The target is a UspA domain-containing protein from Actinomycetes.

Target sequence: MTVLTAIAEGREGDHALTAGIAEARLLGTDLVLVNLRLSALDRSGVPEDPRTTVVERSGPGDRDPVDAVLDEIEARPDVDRLVIGLRRRSPVGKALLGSVSQRLLLESPVPVVAVKPPA

Starting minibinder sequence: MKFKIKKDSKIKSRDDNKPIEGEVEVTFKDGDIDFAEVKDKNGVEFLVPVKKGKEVVSRDVEEIN

Backbone model:
Amino acid sequence: MTVLTAIAEGREGDHALTAGIAEARLLGTDLVLVNLRLSALDRSGVPEDPRTTVVERSGPGDRDPVDAVLDEIEARPDVDRLVIGLRRRSPVGKALLGSVSQRLLLESPVPVVAVKPPA
Amino acid sequence: MKFKIKKDSKIKSRDDNKPIEGEVEVTFKDGDIDFAEVKDKNGVEFLVPVKKGKEVVSRDVEEIN
Repeated sequence: MTVLTAIAEGREGDHALTAGIAEARLLGTDLVLVNLRLSALDRSGVPEDPRTTVVERSGPGDRDPVDAVLDEIEARPDVDRLVIGLRRRSPVGKALLGSVSQRLLLESPVPVVAVKPPA
Repeated sequence: MKFKIKKDSKIKSRDDNKPIEGEVEVTFKDGDIDFAEVKDKNGVEFLVPVKKGKEVVSRDVEEIN
């Protein structure tokens, strides 16, 4: 079994990373991090346990971010959940999903764990 | 508007890796998409798109009532 985590820009990506690591540890699974940022992921925050694979972007001309995530899920039949981070709710009380998160929620072939920002 | 988690759902509890059972309802909306929040007993929260417009869009739940 494998936990796959999409690492968006900003704090929502940071929260997804933390949650993805925790989920894989508790399940005793491998972890795949799909980095959606244009800069390489800082490996100092990536543990040796669980066994972790990082999929980096192929530069600014790479695939659409949603397709990058979905392609990696399709390539790995043992992925059983996708972890993503949510943005902080707006003052009007509605959760604010970016277009990448919304599409992942609609299109993911596996259940999506959504990590809310801390208060 | 209520939904039931299907027996063959892929939504599984962290503790025992078994399907989560029960009823859920829309708890979160973004645009024309309605979502249900499904928690396991450890508080892990899955966000499930249940409707887009008037179409039911999740394979993990079915509408009741």

All structures and binding effects described here were predicted from modelled interfaces, not measured.

## Design 1: F28S and F46R

Binder Phe28 lay against the target's Ala95 and Leu97, and binder Phe46 against its Pro111 and Val113. Per the model, F28S with F46R probably lowered affinity sharply. The variant could not be placed reliably on the target. Both substitutions put polar groups against nonpolar surface, so either could have been responsible.

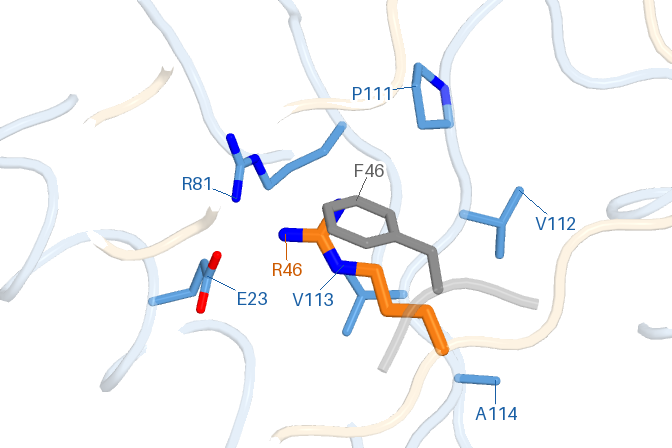
F46R laid onto the earlier design's pose near target Pro111 and Val113, with the old side chain gray, the new one orange and target residues blue. Throughout, dashed lines are the polar contacts of just the one model drawn; the text counts only contacts that most of the models share.

## Design 2: F46K and P49K

Lysines replaced Phe46 and Pro49, a binder strand residue resting on the target's helical Leu105 and Leu106. In the prediction, this variant seemed to bind far less strongly than the working design, still the starting sequence. No dependable binding arrangement emerged, plausibly because charges are costly to bury against these hydrophobic patches.

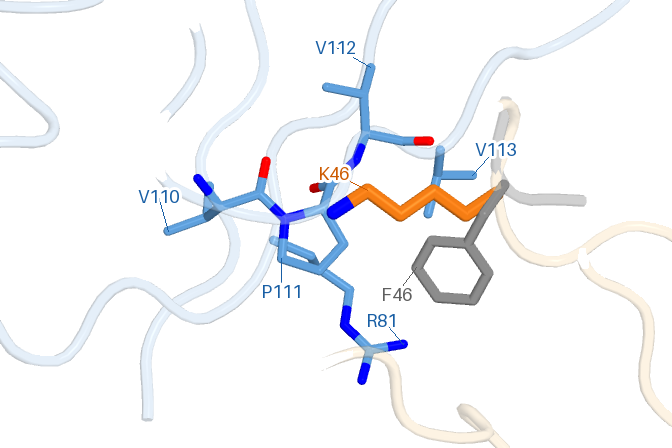
F46K laid onto the earlier design's pose, beside target Pro111 and Val113.

## Design 3: I11H and E45W

Binder Ile11, in a loop, touched target Pro111. Binder Glu45 made a backbone hydrogen bond with target Ala114 and a salt bridge with Lys116. The predicted outcome for I11H with E45W was a large loss against the working design.

His11 still met Pro111. Trp45 lay against target Leu86, Ala114 and Lys116, but the salt bridge and backbone bond were gone. The bulky ring may have disturbed the pairing of binder and target strands.

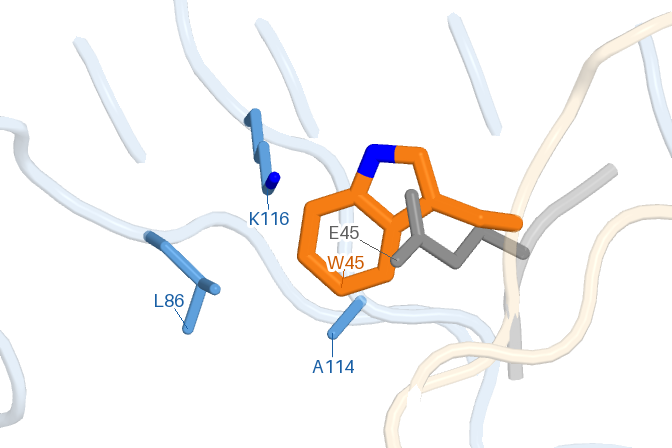
E45W with target Leu86, Ala114 and Lys116.

## Design 4: D30E and L47F

Binder Asp30 touched target Leu97. Binder Leu47 sat against target Leu105 and Ala114, its backbone hydrogen-bonded to Val112. The D30E/L47F mutant was predicted to be strongly affinity-reducing. Its position on the target was uncertain. Phenylalanine may have been too large for the leucine's space, though the longer acid could also have contributed.

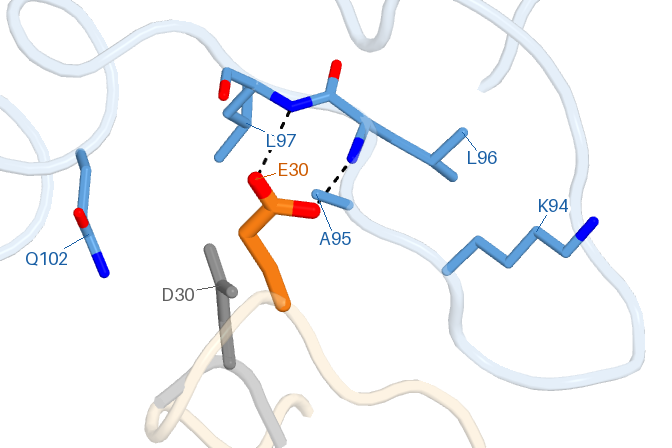
D30E beside target residues Lys94 to Leu97 and Gln102.

## Design 5: D34L and F46R

Binder Asp34 had no consistent contact with the target, while Phe46 covered target Pro111 and Val113. According to the model, D34L with F46R probably weakened binding greatly. Again there was no trustworthy placement. Since Asp34 contributed little directly, the charge at position 46 was the likelier cause.

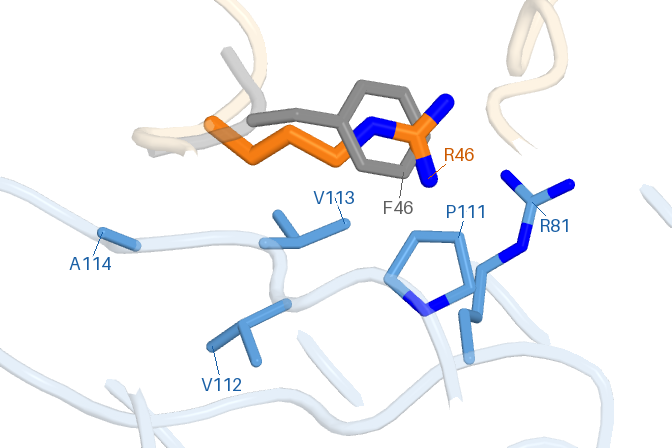
F46R overlaid on the earlier design's pose, near target Arg81, Pro111 and Val113.

## Design 6: D30E and F46A

This design lengthened binder Asp30, beside target Leu97, and cut Phe46, over target Pro111 and Val113, down to alanine. It appeared in the model to bind much less strongly than the working design. The complex could not be modelled with confidence. Alanine adds no charge, suggesting that losing the ring was itself harmful, although D30E clouded that reading.

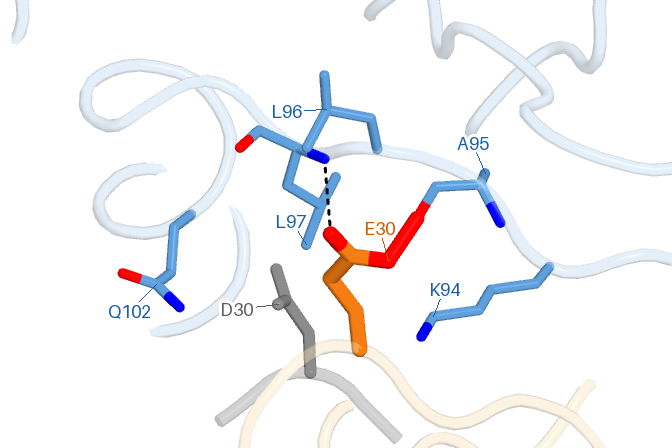
D30E with target Ala95, Leu97 and Gln102.

## Design 7: K10R and V44K

Binder Lys10 touched target Pro111 from a loop, and Val44 touched target Val113 from a strand. Relative to the working design, the computed outcome for K10R with V44K was a loss.

Arg10 kept Pro111 and added a hydrogen bond to the target's Pro109 backbone. Lys44 left Val113 for target Leu26, while binder Ile11 lost Pro111 and Arg14 lost Leu26 and Leu27. The disturbed nonpolar contacts may have outweighed the new bond.

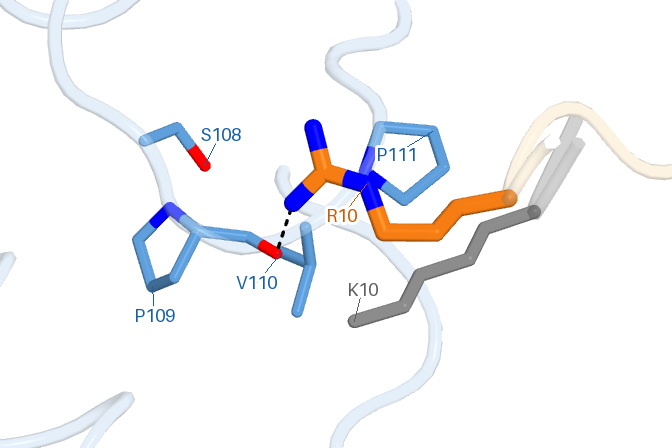
K10R beside target Pro109 and Pro111.

## Design 8: D30Q and E45V

Binder Asp30 rested against target Leu97, and Glu45 paired with the target's Ala114 backbone and formed a salt bridge with Lys116. The model classed the D30Q/E45V mutant as affinity-enhancing, and it became the working design.

Gln30 stayed against Leu97 and hydrogen-bonded to its backbone and to target Gln102. Val45 gave up the salt bridge but kept the backbone bond, and binder Asn17 now reached target Met1. Glutamine can donate hydrogen bonds and valine favors strands, so either substitution could have helped.

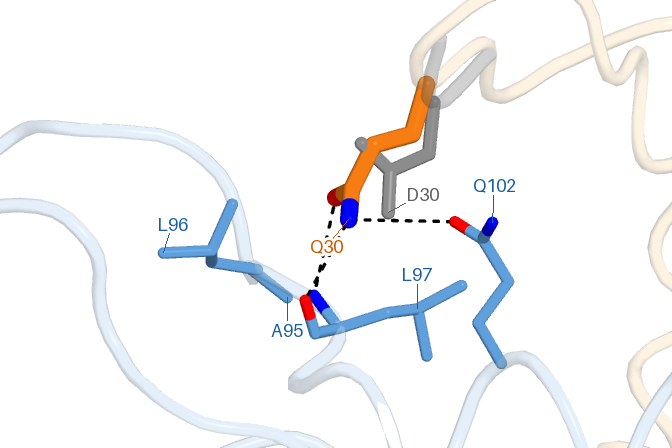
D30Q with target Leu97 and Gln102.

## Design 9: F35Q and R59Y

Binder Phe35 spanned target Leu97 and Leu105, and Arg59, in a loop, hydrogen-bonded to the target's Ser108 backbone. Per the model, F35Q with R59Y probably cut affinity substantially.

Gln35 retained only Leu105, Tyr59 made no lasting contact, and Gln30 lost its bond to Gln102. Less cover for the leucines and the missing hydrogen bonds could both have mattered.

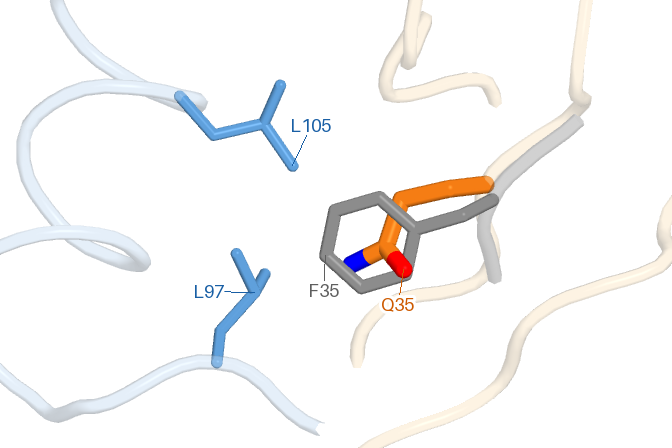
F35Q with target Leu97 and Leu105.

## Design 10: K10V and N17S

Both substitutions were in binder loop positions, where Lys10 touched target Pro111 and Asn17 touched target Met1. The variant seemed, by prediction, to bind less strongly than the working design. Val10 still met Pro111, but Ser17 no longer held any contact. The shorter serine may have fallen short of Met1, though K10V could share the blame.

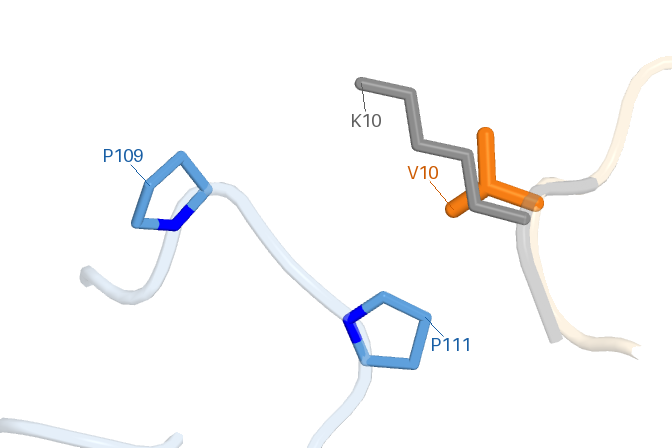
K10V near target Pro109 and Pro111.

## Design 11: I33Y and F46Y

Tyrosines replaced binder Ile33, which lay against the target's helical Gln102 and Leu106, and Phe46, over target Pro111 and Val113. Compared with the working design, the modelled result was a loss.

Tyr33 kept only Leu106. Tyr46 preserved the old contacts, added target Val112 and hydrogen-bonded to target Arg81. A poorer fit at position 33, or the cost of drawing a hydroxyl out of water, may have outweighed these additions.

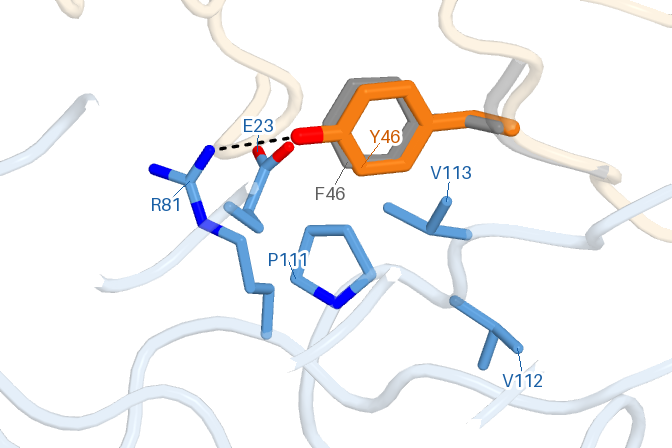
F46Y with target Arg81 and Pro111 to Val113.

## Design 12: K10A and K12L

Binder Lys10 touched target Pro111, while Lys12 only grazed target Asp80 and Arg81. The K10A/K12L mutant fell, by prediction, in the affinity-reducing class.

The binder shifted on the target. Ala10 kept Pro111 and bonded to Arg81 through its backbone, and Leu12 settled against target Leu26 and Leu27. However, binder Ile11 lost Pro111 and Phe28 lost Leu97, so the new hydrophobic contact may have come at the expense of established ones.

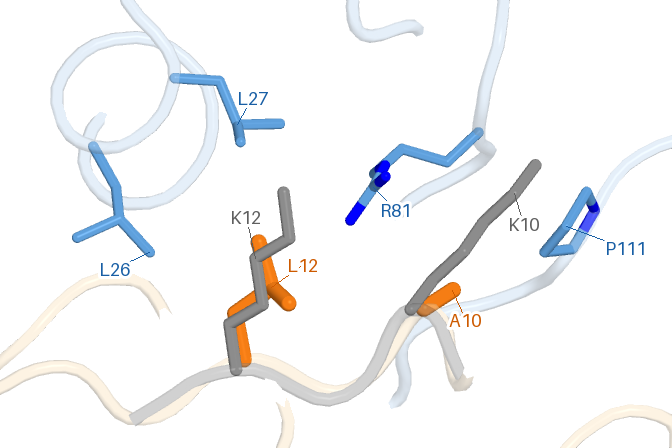
K10A and K12L with target Leu26, Leu27, Arg81 and Pro111, the old binder laid onto the new pose.

## Design 13: R14L and L47I

Binder Arg14 lay along the target's helical Glu23, Leu26 and Leu27, forming a salt bridge with Glu23. Leu47 met target Leu105 and Ala114 and paired with the Val112 backbone. Per the model, R14L with L47I probably left affinity about the same, and the working design was kept.

Ile47 reproduced the leucine's contacts, and Leu14 touched the same helix residues without the salt bridge. Nonpolar contact may therefore have supplied much of the arginine's value.

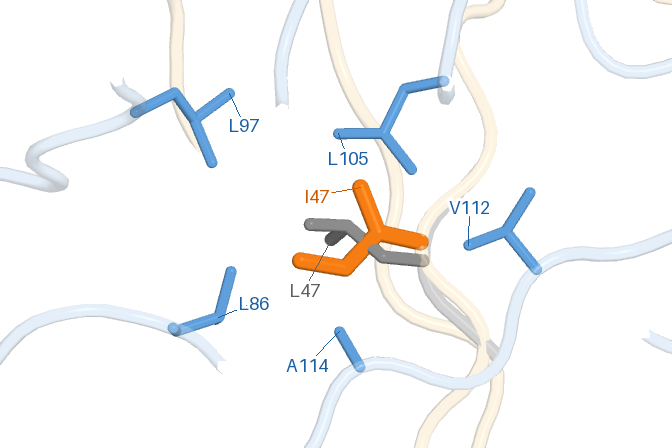
L47I with target Leu105, Val112 and Ala114.

## Design 14: R14K and F46Y

Lysine replaced binder Arg14, the partner of target Glu23, Leu26 and Leu27, and tyrosine replaced Phe46, over target Pro111 and Val113. The variant was predicted to bind less strongly than the working design.

Lys14 kept the charge but left Glu23 and Leu26, touching target Met1 and Leu27 instead. Tyr46 again bonded to Arg81. Both designs containing F46Y lost ground, which cast suspicion on the hydroxyl without isolating its effect.

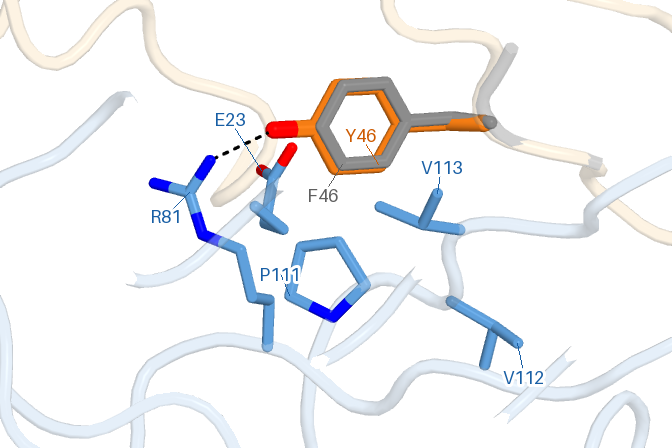
F46Y near target Arg81, Pro111 and Val113.

## Design 15: I11L and P49K

Binder Ile11 touched target Pro111, and Pro49 sat against target Leu105 and Leu106. The computed outcome for I11L with P49K was a large loss relative to the working design.

Leu11 kept Pro111. Lys49 retained Leu106 and hydrogen-bonded to its backbone, but lost Leu105. As in design 2, a flexible, charged side chain probably suited these leucines less well than the compact proline.

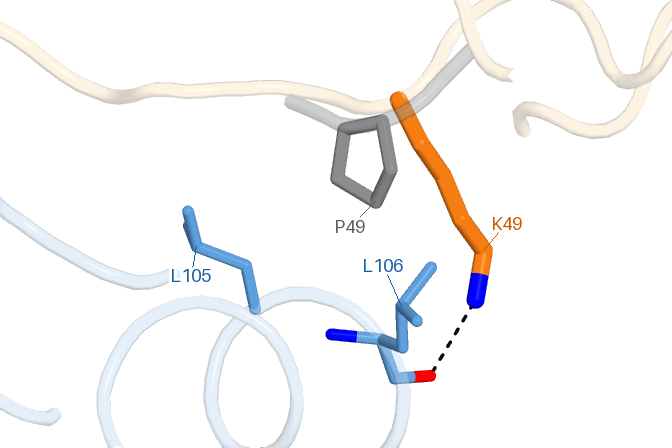
P49K with target Leu105 and Leu106.

## Design 16: R14W and F35I

Binder Arg14 lay over target Glu23, Leu26 and Leu27, and Phe35 bridged target Leu97 and Leu105. The model placed the R14W/F35I mutant among the affinity-reducing variants.

Trp14 covered the same helix residues and reached target Arg81, without the salt bridge. Ile35 lost Leu97, as Gln35 had, and binder Phe28 lost both Ala95 and Leu97. The larger ring at position 35 may be needed to hold this hydrophobic cluster together.

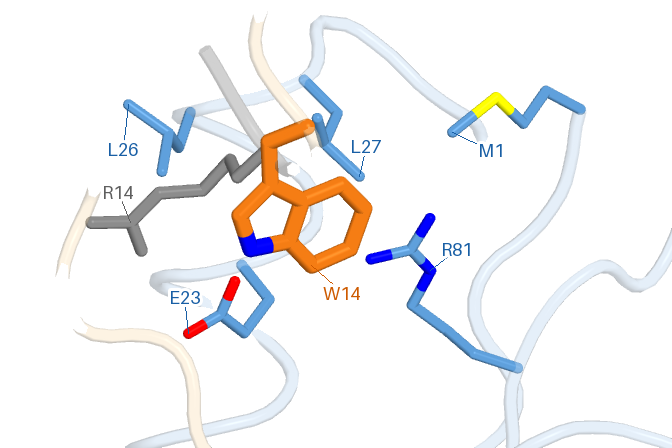
R14W with target Glu23, Leu26, Leu27 and Arg81.

## Design 17: I11L and V56D

Binder Ile11 touched target Pro111, whereas Val56, in another loop, had no regular contact with the target. Per the model, I11L with V56D probably boosted affinity, and this became the working design.

Leu11 still met Pro111 and Asp56 made no stable contact, while binder Lys52 newly touched target Leu106. These small differences did not clearly explain the gain. The presence of I11L here did, however, point to P49K as the main problem in design 15.

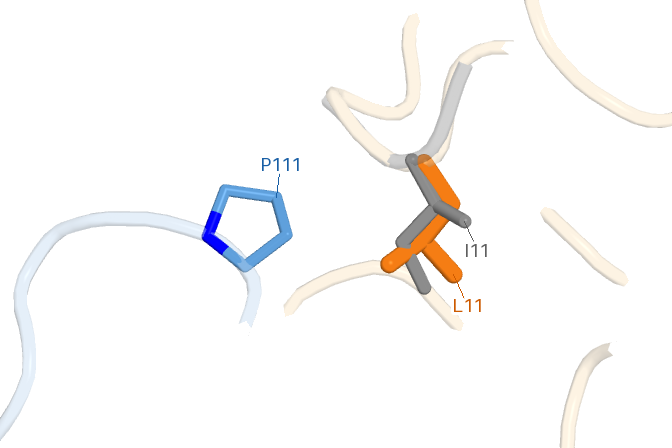
I11L beside target Pro111.

## Design 18: N17S and Q30D

Binder Asn17 touched target Met1, and Gln30 lay against target Leu97 and hydrogen-bonded to its backbone. The N17S/Q30D variant appeared in the model to bind less strongly than the working design.

Ser17 again lost Met1. Asp30 touched target Ala95 and Leu97 and bonded to Gln102 and the Leu96 backbone, but binder Lys12 lost a backbone bond to Arg81 and Lys52 lost Leu106. Either the shorter serine or a charge beside the nonpolar loop could have offset the new bonds.

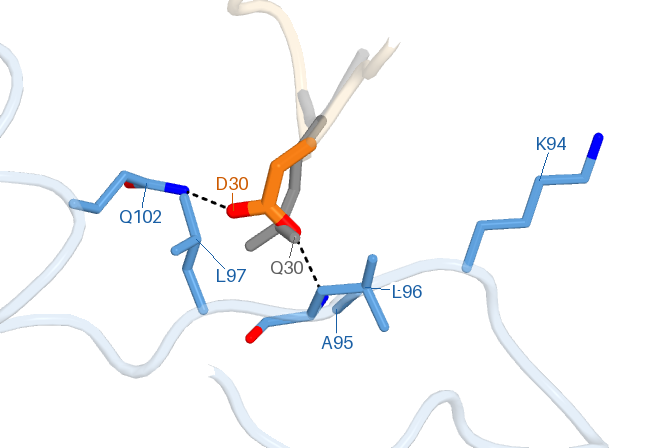
Q30D with target Ala95, Leu96, Leu97 and Gln102.

## What the target wants

Design 17 was the best overall, carrying I11L, D30Q, E45V and V56D, and was predicted to bind far more strongly than the starting minibinder.

Final sequence: MKFKIKKDSKLKSRDDNKPIEGEVEVTFKQGDIDFAEVKDKNGVVFLVPVKKGKEDVSRDVEEIN

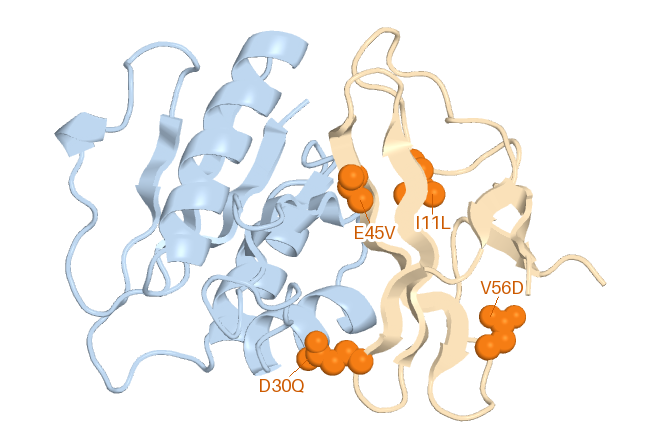
The final complex, with the target pale blue, the binder pale orange and side chains that differ from the start as orange spheres.

The predictions favored a binder strand paired with the target's strand, through backbone bonds from Val45 to Ala114 and from Leu47 to Val112, with hydrophobic side chains around it. These were Val44 at target Val113, Phe46 over Pro111 and Val113, leucine or isoleucine at position 47, and Pro49 against Leu105 and Leu106. Binder Phe28 and Phe35 covered target Leu97, and Ile33 met Gln102 and Leu106.

At the edges, the favored design had Leu11 at target Pro111, Asn17 at Met1, and a neutral Gln30 bonding to the Leu97 backbone. Position 14 accepted arginine or leucine against target Leu26 and Leu27, and the salt bridges from positions 14 and 45 appeared dispensable.

Because substitutions came in pairs, individual effects remain inferences. The predictions argued against charges at binder positions 44, 46 and 49, against replacing the phenylalanines, and against bulky rings at positions 45 and 47. New hydrogen bonds did not reliably compensate for lost hydrophobic contact.